Nanobody variants against an ABM domain-containing protein

The target is an ABM domain-containing protein: MTLLLVAVVEMVAGHEEAGRRYEDDVLTLLGRHGGVLERRMRDTTGGAEVQVIRFDERSGLDSFLADPRRAALRAEVGEAAPATRVLEVRDV

The starting nanobody, numbered sequentially along its chain: QLQLVESGGGLVQAGGSMRLSCAASGSLDTIVAGWHRQAPGKQRELVAAISDAGTVYDDSVKGRFTISRDNTKNTVYLQMNSLKVEDTAVYYCARIIVSLNDRYYWGQGTQVTVSS

All structures and outcomes here are computed predictions, and none has been tested by experiment.

1. What does Y104D do in the binder's CDR3? It ranks lower than the starting design, which remains the baseline, the best design so far. The edit exchanges a large aromatic side chain for a short, negatively charged one. Neither design is placed reliably on the target, so no particular contact can account for the drop.

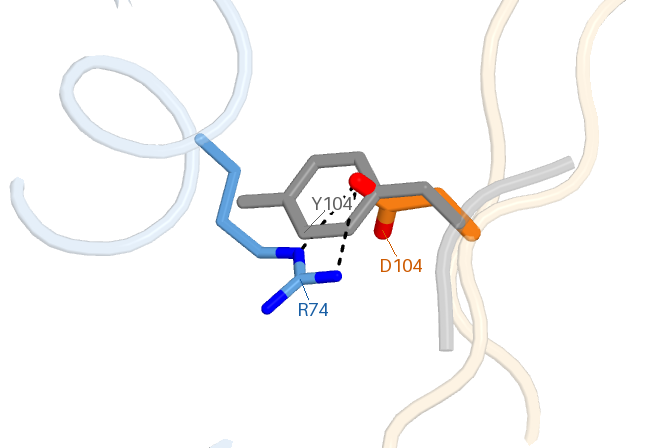
Y104D near target Arg74, with the old binder laid onto the new pose, the old side chain in gray, the new one in orange and the target in blue. The close-ups each come from a single predicted structure, whose polar contacts are dashed; some don't hold up in repeat predictions, and the text doesn't count them.

2. How does S51Y fare in CDR2? It is predicted to impair binding, and Ser51 stays. Tyrosine keeps a hydroxyl group but needs much more room than serine. With the binding position uncertain both before and after, crowding is only a possible explanation.

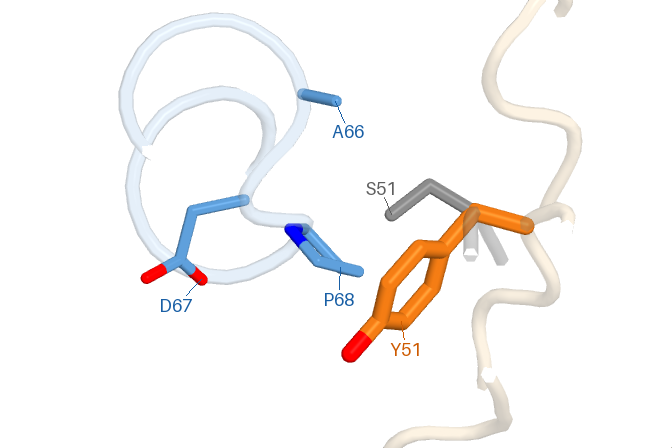
S51Y, shown with target Ala66, Asp67 and Pro68.

3. Does V32S in CDR1 help or hurt? It is expected to hurt and is not kept. A branched, nonpolar side chain gives way to a smaller polar one, which offers less surface for packing. The nanobody has no dependable placement with either residue, so the cause remains open.

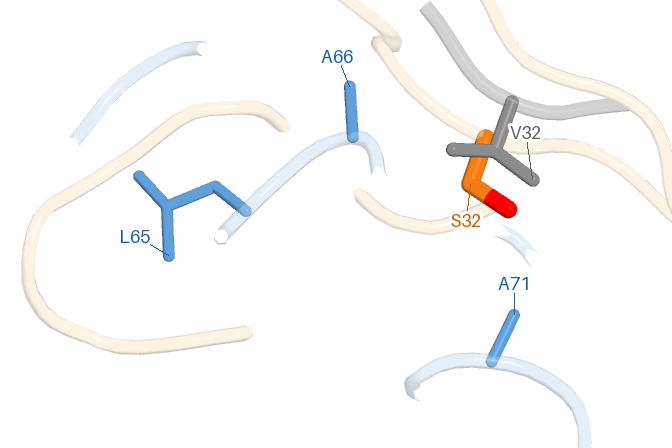
V32S beside target Leu65, Ala66 and Ala71.

4. What happens when D102V removes a negative charge from CDR3? The variant ranks lower, so the baseline keeps Asp102. Valine cannot form the salt bridges or side-chain hydrogen bonds available to aspartate, although neither modelled complex is certain enough to show whether that matters here.

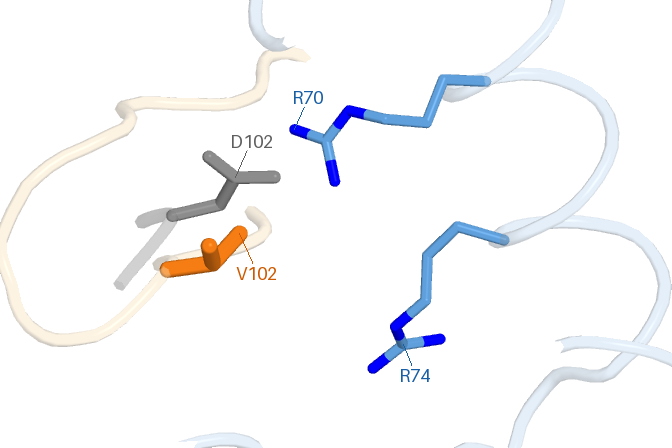
D102V, with target Arg70 and Arg74.

5. How does proline compare with valine in CDR1, through V32P? This edit is predicted to be damaging, and Val32 is retained. Proline restricts the backbone and removes its amide hydrogen. Again there are no trustworthy contacts to compare, but the losses with both serine and proline suggest that valine's shape and nonpolar character suit the position.

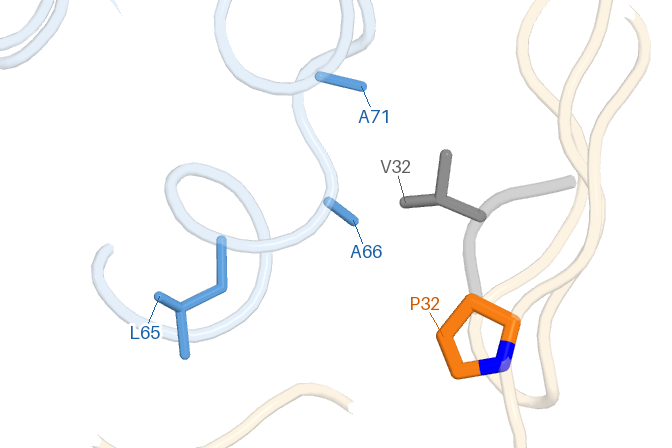
V32P, shown with target Leu65, Ala66 and Ala71.

6. What is the effect of T30N, also in CDR1? It ranks far higher and becomes the baseline. The nanobody now takes up a well-defined position on the target, yet Asn30 itself makes no consistent contact there, so direct contacts do not explain the gain. Asparagine allows backbone conformations that the branched threonine disfavors, and it may let the loop adopt a shape better suited to the target.

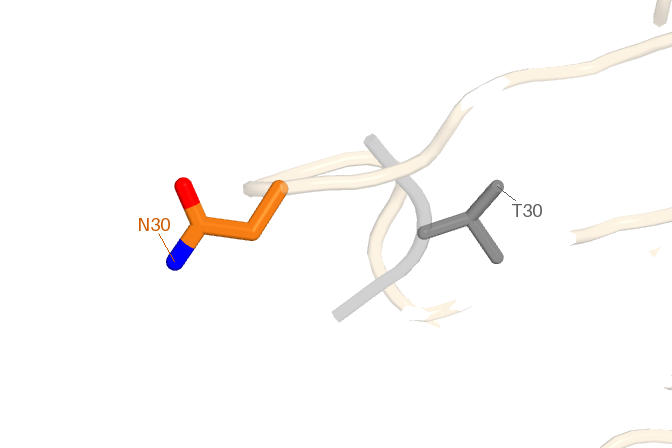
T30N, with the old binder laid onto the new pose and no target residue close enough to draw.

7. What follows from V56P in CDR2? It is predicted to impair binding severely and is set aside. In the baseline, binder Val56 rests against target Pro68, Arg69 and Ala72, all on a helix. With proline, the whole nanobody loses its reliable placement. A plausible reason is that proline distorts the local backbone or removes a hydrogen bond that holds this part of the binder in shape.

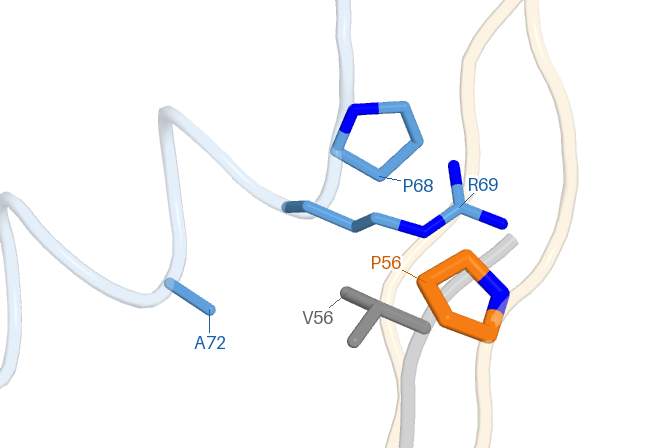
V56P beside target Pro68, Arg69 and Ala72.

8. How does an aromatic ring in CDR3 fare, with L100F? The edit is predicted to improve binding and is carried forward. Leu100 packs only against target Val86, whereas Phe100 also reaches Leu5, Leu61, Leu65 and Thr84. These residues form a mostly hydrophobic patch where a helix meets the strands, and the broad ring probably covers it more fully. Nearby, the backbone of binder Ser99 gains a hydrogen bond to target Arg70, and binder Asn101 now packs against target Thr84 and hydrogen bonds to its backbone. Binder Val32 loses contact with target Pro68.

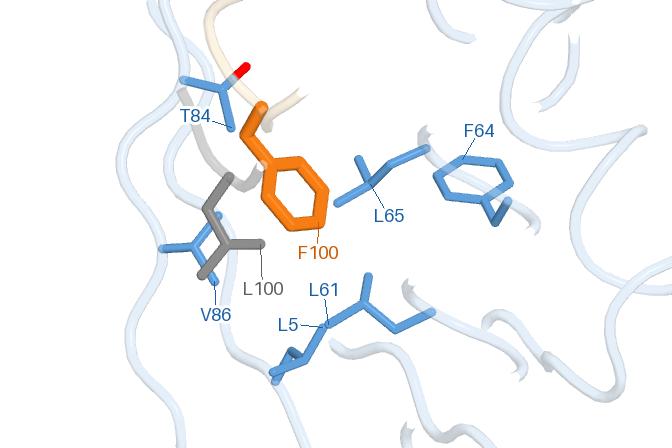
L100F among target Leu5, Leu61, Phe64, Leu65, Thr84 and Val86.

9. What does a larger side chain do in CDR2, with A53Y? This variant ranks higher and takes over as the baseline. Ala53 only grazes target Ser63 and the stretch from Ala66 to Arg69, while Tyr53 settles against Ser63 and Ala66. The likely benefit is that a side chain larger than alanine's methyl group closes the gap to these small residues on the helix surface.

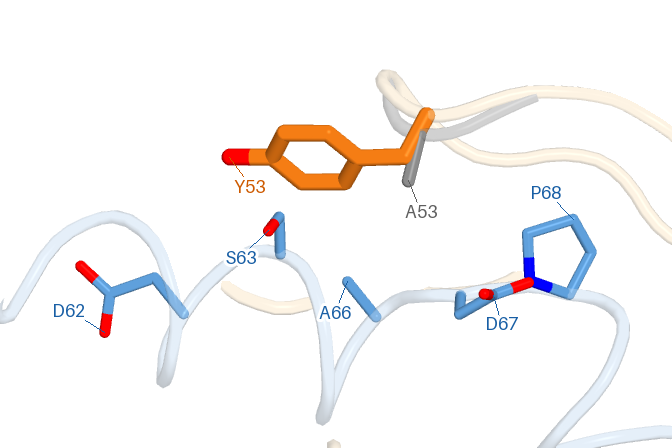
A53Y, with target Asp62, Ser63, Ala66, Asp67 and Pro68.

10. And the same exchange elsewhere in CDR2, A49Y? It is predicted to be tolerated, with no clear gain, so Ala49 stays. Alanine lightly brushes target Pro68, and tyrosine extends to Ala71, Ala72 and Ala75. Binder Asp102 also gains contact with target Arg74, but the hydrogen bond from the binder's Ser99 backbone to target Arg70 disappears. These changes may offset each other, and added packing alone does not ensure a higher rank.

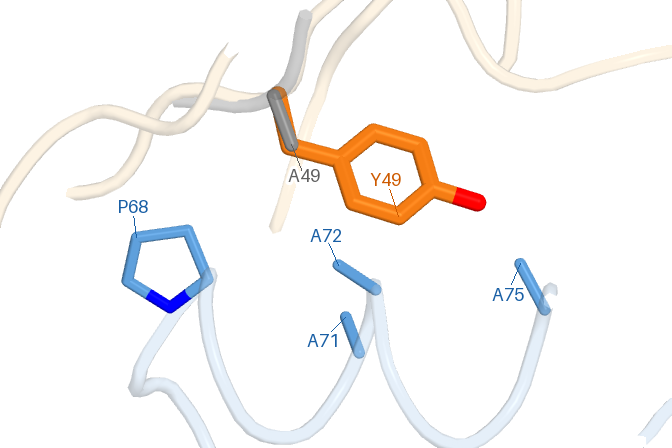
A49Y beside target Pro68, Ala71, Ala72 and Ala75.

11. What comes of adding a negative charge to CDR1 with A33D? The edit is predicted to be advantageous and joins the baseline. Neither Ala33 nor Asp33 is in steady contact with the target, so the contacts leave this result unexplained. Aspartate might support the binder's loop conformation or be attracted from a distance by the arginines at the target site, but both ideas are conjecture.

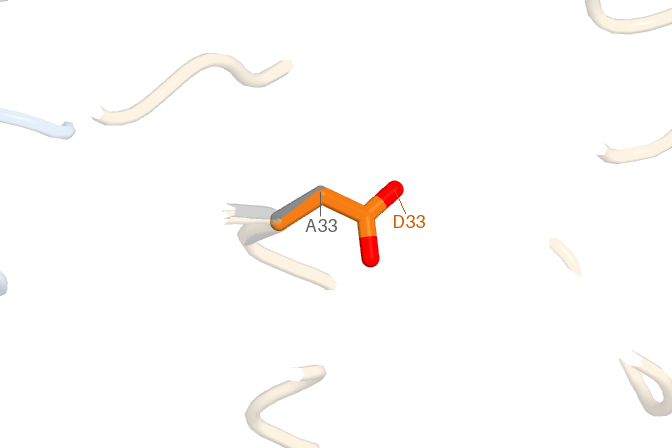
A33D, with no target residue near enough to be shown.

12. How does a positive charge compare with the ring in CDR3, through F100R? It is expected to hurt, and Phe100 is kept. Arg100 forms a salt bridge with target Glu88 and still touches Val86, but it gives up Leu61, Leu65 and Thr84 and lies near the like charge of target Arg58. The binder also loses the Asn101 hydrogen bond to target Thr84, along with the packing of Val32 on target Ala71 and of Tyr104 on target Arg74. One new salt bridge apparently cannot repay the lost hydrophobic coverage and surrounding contacts.

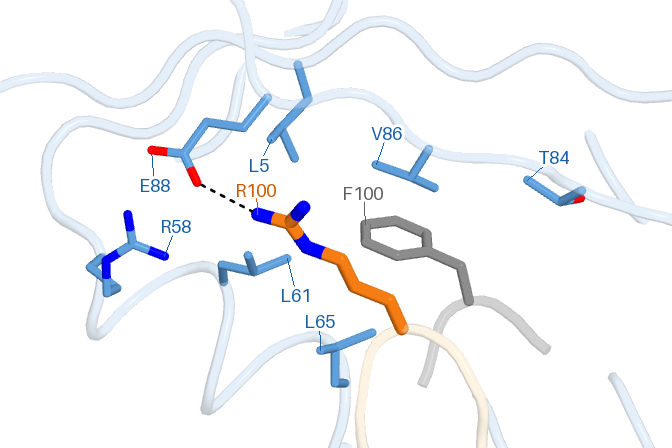
F100R among target Leu5, Arg58, Leu61, Leu65, Thr84, Val86 and Glu88.

13. What if D102Q puts a neutral amide in CDR3? The design ranks far lower, and Asp102 remains. Its salt bridge with target Arg70 is replaced by simple packing of Gln102 against Arg70 and Arg74. Binder Tyr53 gains contact with target Asp62, binder Ile96 meets target Ala71, and the backbone of binder Phe100 hydrogen bonds to Arg70, while binder Val56 loses target Ala72. So large a drop despite the new contacts suggests that the charge pairing matters, which also fits the lower rank of D102V.

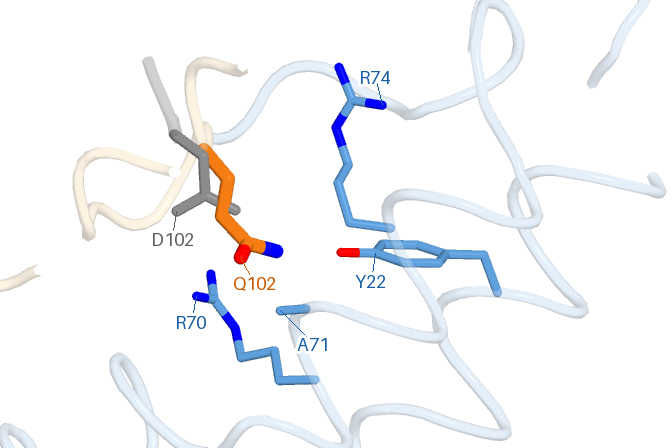
D102Q, shown with target Tyr22, Arg70, Ala71 and Arg74.

14. Does V98T in CDR3 change the picture? It ranks about level with the baseline and is not adopted. Threonine has nearly the shape of valine, with a hydroxyl in place of one methyl group, and both lie against target Leu65 and Ala66. Shape therefore seems to count for more here than a wholly nonpolar surface. Binder Val56 loses its contact with target Ala72 at no evident cost.

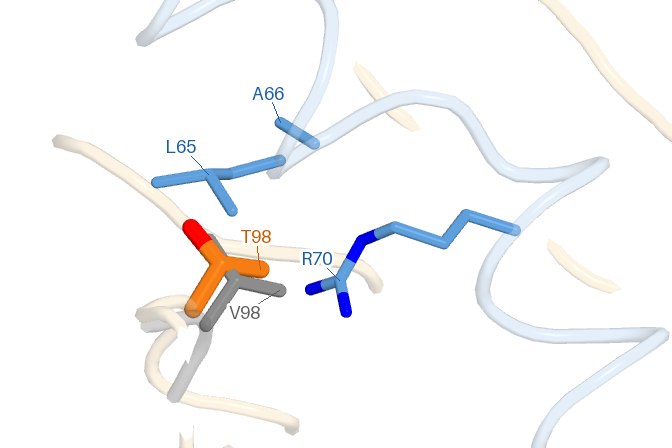
V98T beside target Leu65, Ala66 and Arg70.

15. What does Y53V do in CDR2? Predicted binding is essentially unchanged, and the baseline keeps Tyr53. Valine preserves the packing against target Ser63 and Ala66 and adds Asp67 and Pro68, while binder Val56 again parts from target Ala72. Taken with A53Y, this suggests that the position benefits from more bulk than alanine provides but has no special need for an aromatic ring.

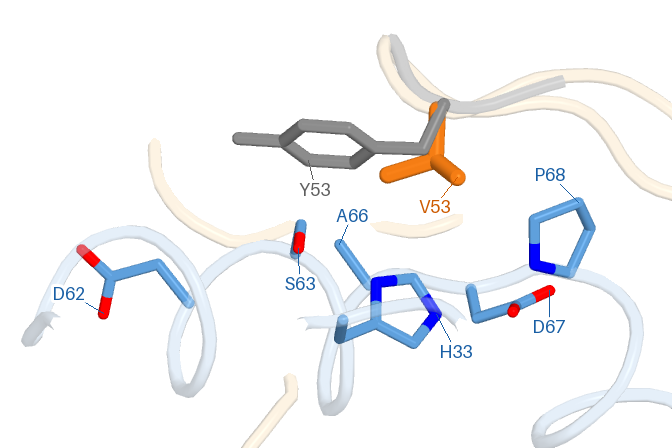
Y53V, with target His33, Asp62, Ser63, Ala66, Asp67 and Pro68.

16. How does a longer, polar side chain fare in CDR2, with V56Q? The edit is expected neither to help nor to hurt, so Val56 stays. Valine contacts target Pro68 and Ala72, whereas glutamine keeps Pro68 and trades Ala72 for Arg69. Binder Asn101 also picks up packing against target Thr84. Tolerance of such a different side chain supports the idea that the damage from V56P arises in the backbone.

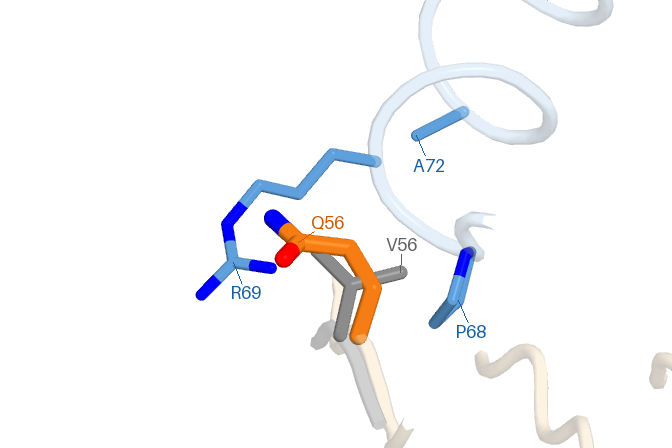
V56Q beside target Pro68, Arg69 and Ala72.

17. What is the effect of I31Y in CDR1? It ranks much the same as the baseline and is not carried forward. Isoleucine and tyrosine both make only glancing contact with target Ala66, so the ring seems to find little extra surface to cover. Elsewhere, binder Asn30 gains a hydrogen bond to the backbone of target Asp62 and binder Asn101 packs against target Thr84, without a clear benefit.

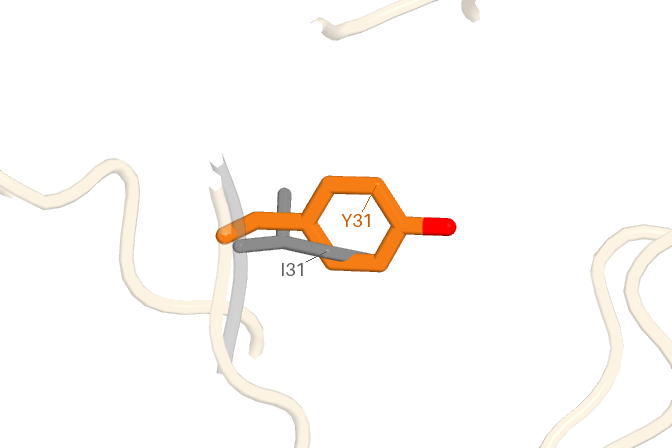
I31Y, with no target residue close enough to appear.

The best design overall carries T30N, A33D, A53Y and L100F. It ranks far higher than the start, and its interface is predicted with confidence.

Its sequence is: QLQLVESGGGLVQAGGSMRLSCAASGSLDNIVDGWHRQAPGKQRELVAAISDYGTVYDDSVKGRFTISRDNTKNTVYLQMNSLKVEDTAVYYCARIIVSFNDRYYWGQGTQVTVSS

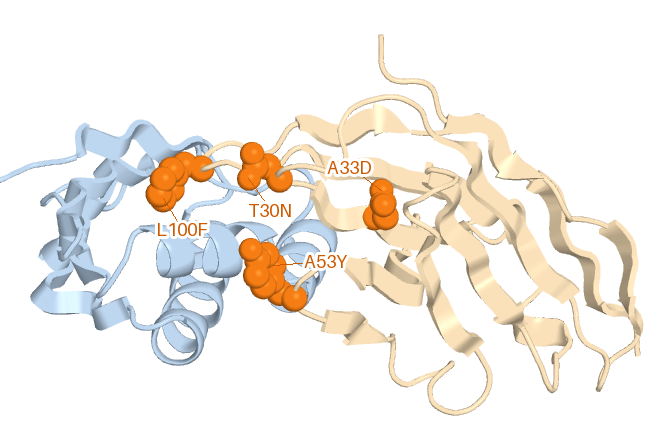
The whole final complex, with the target in pale blue, the binder in pale orange and the side chains that differ from the start as orange spheres.

The predictions favor a binder that covers this target's hydrophobic patch and pairs a negative charge with the nearby Arg70. CDR3 does both. Binder position 100 is best served, among the residues tried, by phenylalanine, which lies against target Leu61, Leu65, Thr84 and Val86. Position 102 favors aspartate, which forms the salt bridge to Arg70. Around them, the binder's Ser99 backbone hydrogen bonds to target Arg70, Asn101 hydrogen bonds to the backbone of target Thr84, and Tyr104 rests on target Arg74. At binder position 98, a small branched residue, valine or threonine, fits against target Leu65 and Ala66.

Along the target's helical surface, the predictions favor Val32 against target Ala66 and Ala71, and the small Ser51, which hydrogen bonds to the Ala66 backbone. Binder position 53 takes tyrosine or valine against target Ser63 and Ala66, position 56 accepts valine or glutamine beside target Pro68, and framework Leu46 meets target Ala72. Asn30 and Asp33 are favored in CDR1 even though neither touches the target steadily in the best design.

The changes to avoid, by these predictions, are proline at binder position 32 or 56, arginine at 100 and loss of the negative charge at 102. Serine at 32, tyrosine at 51 and aspartate at 104 are also disfavored, though like proline at 32 they are assessed only in a binder of uncertain placement. Extra aromatic bulk at 31 or 49 brings no predicted advantage.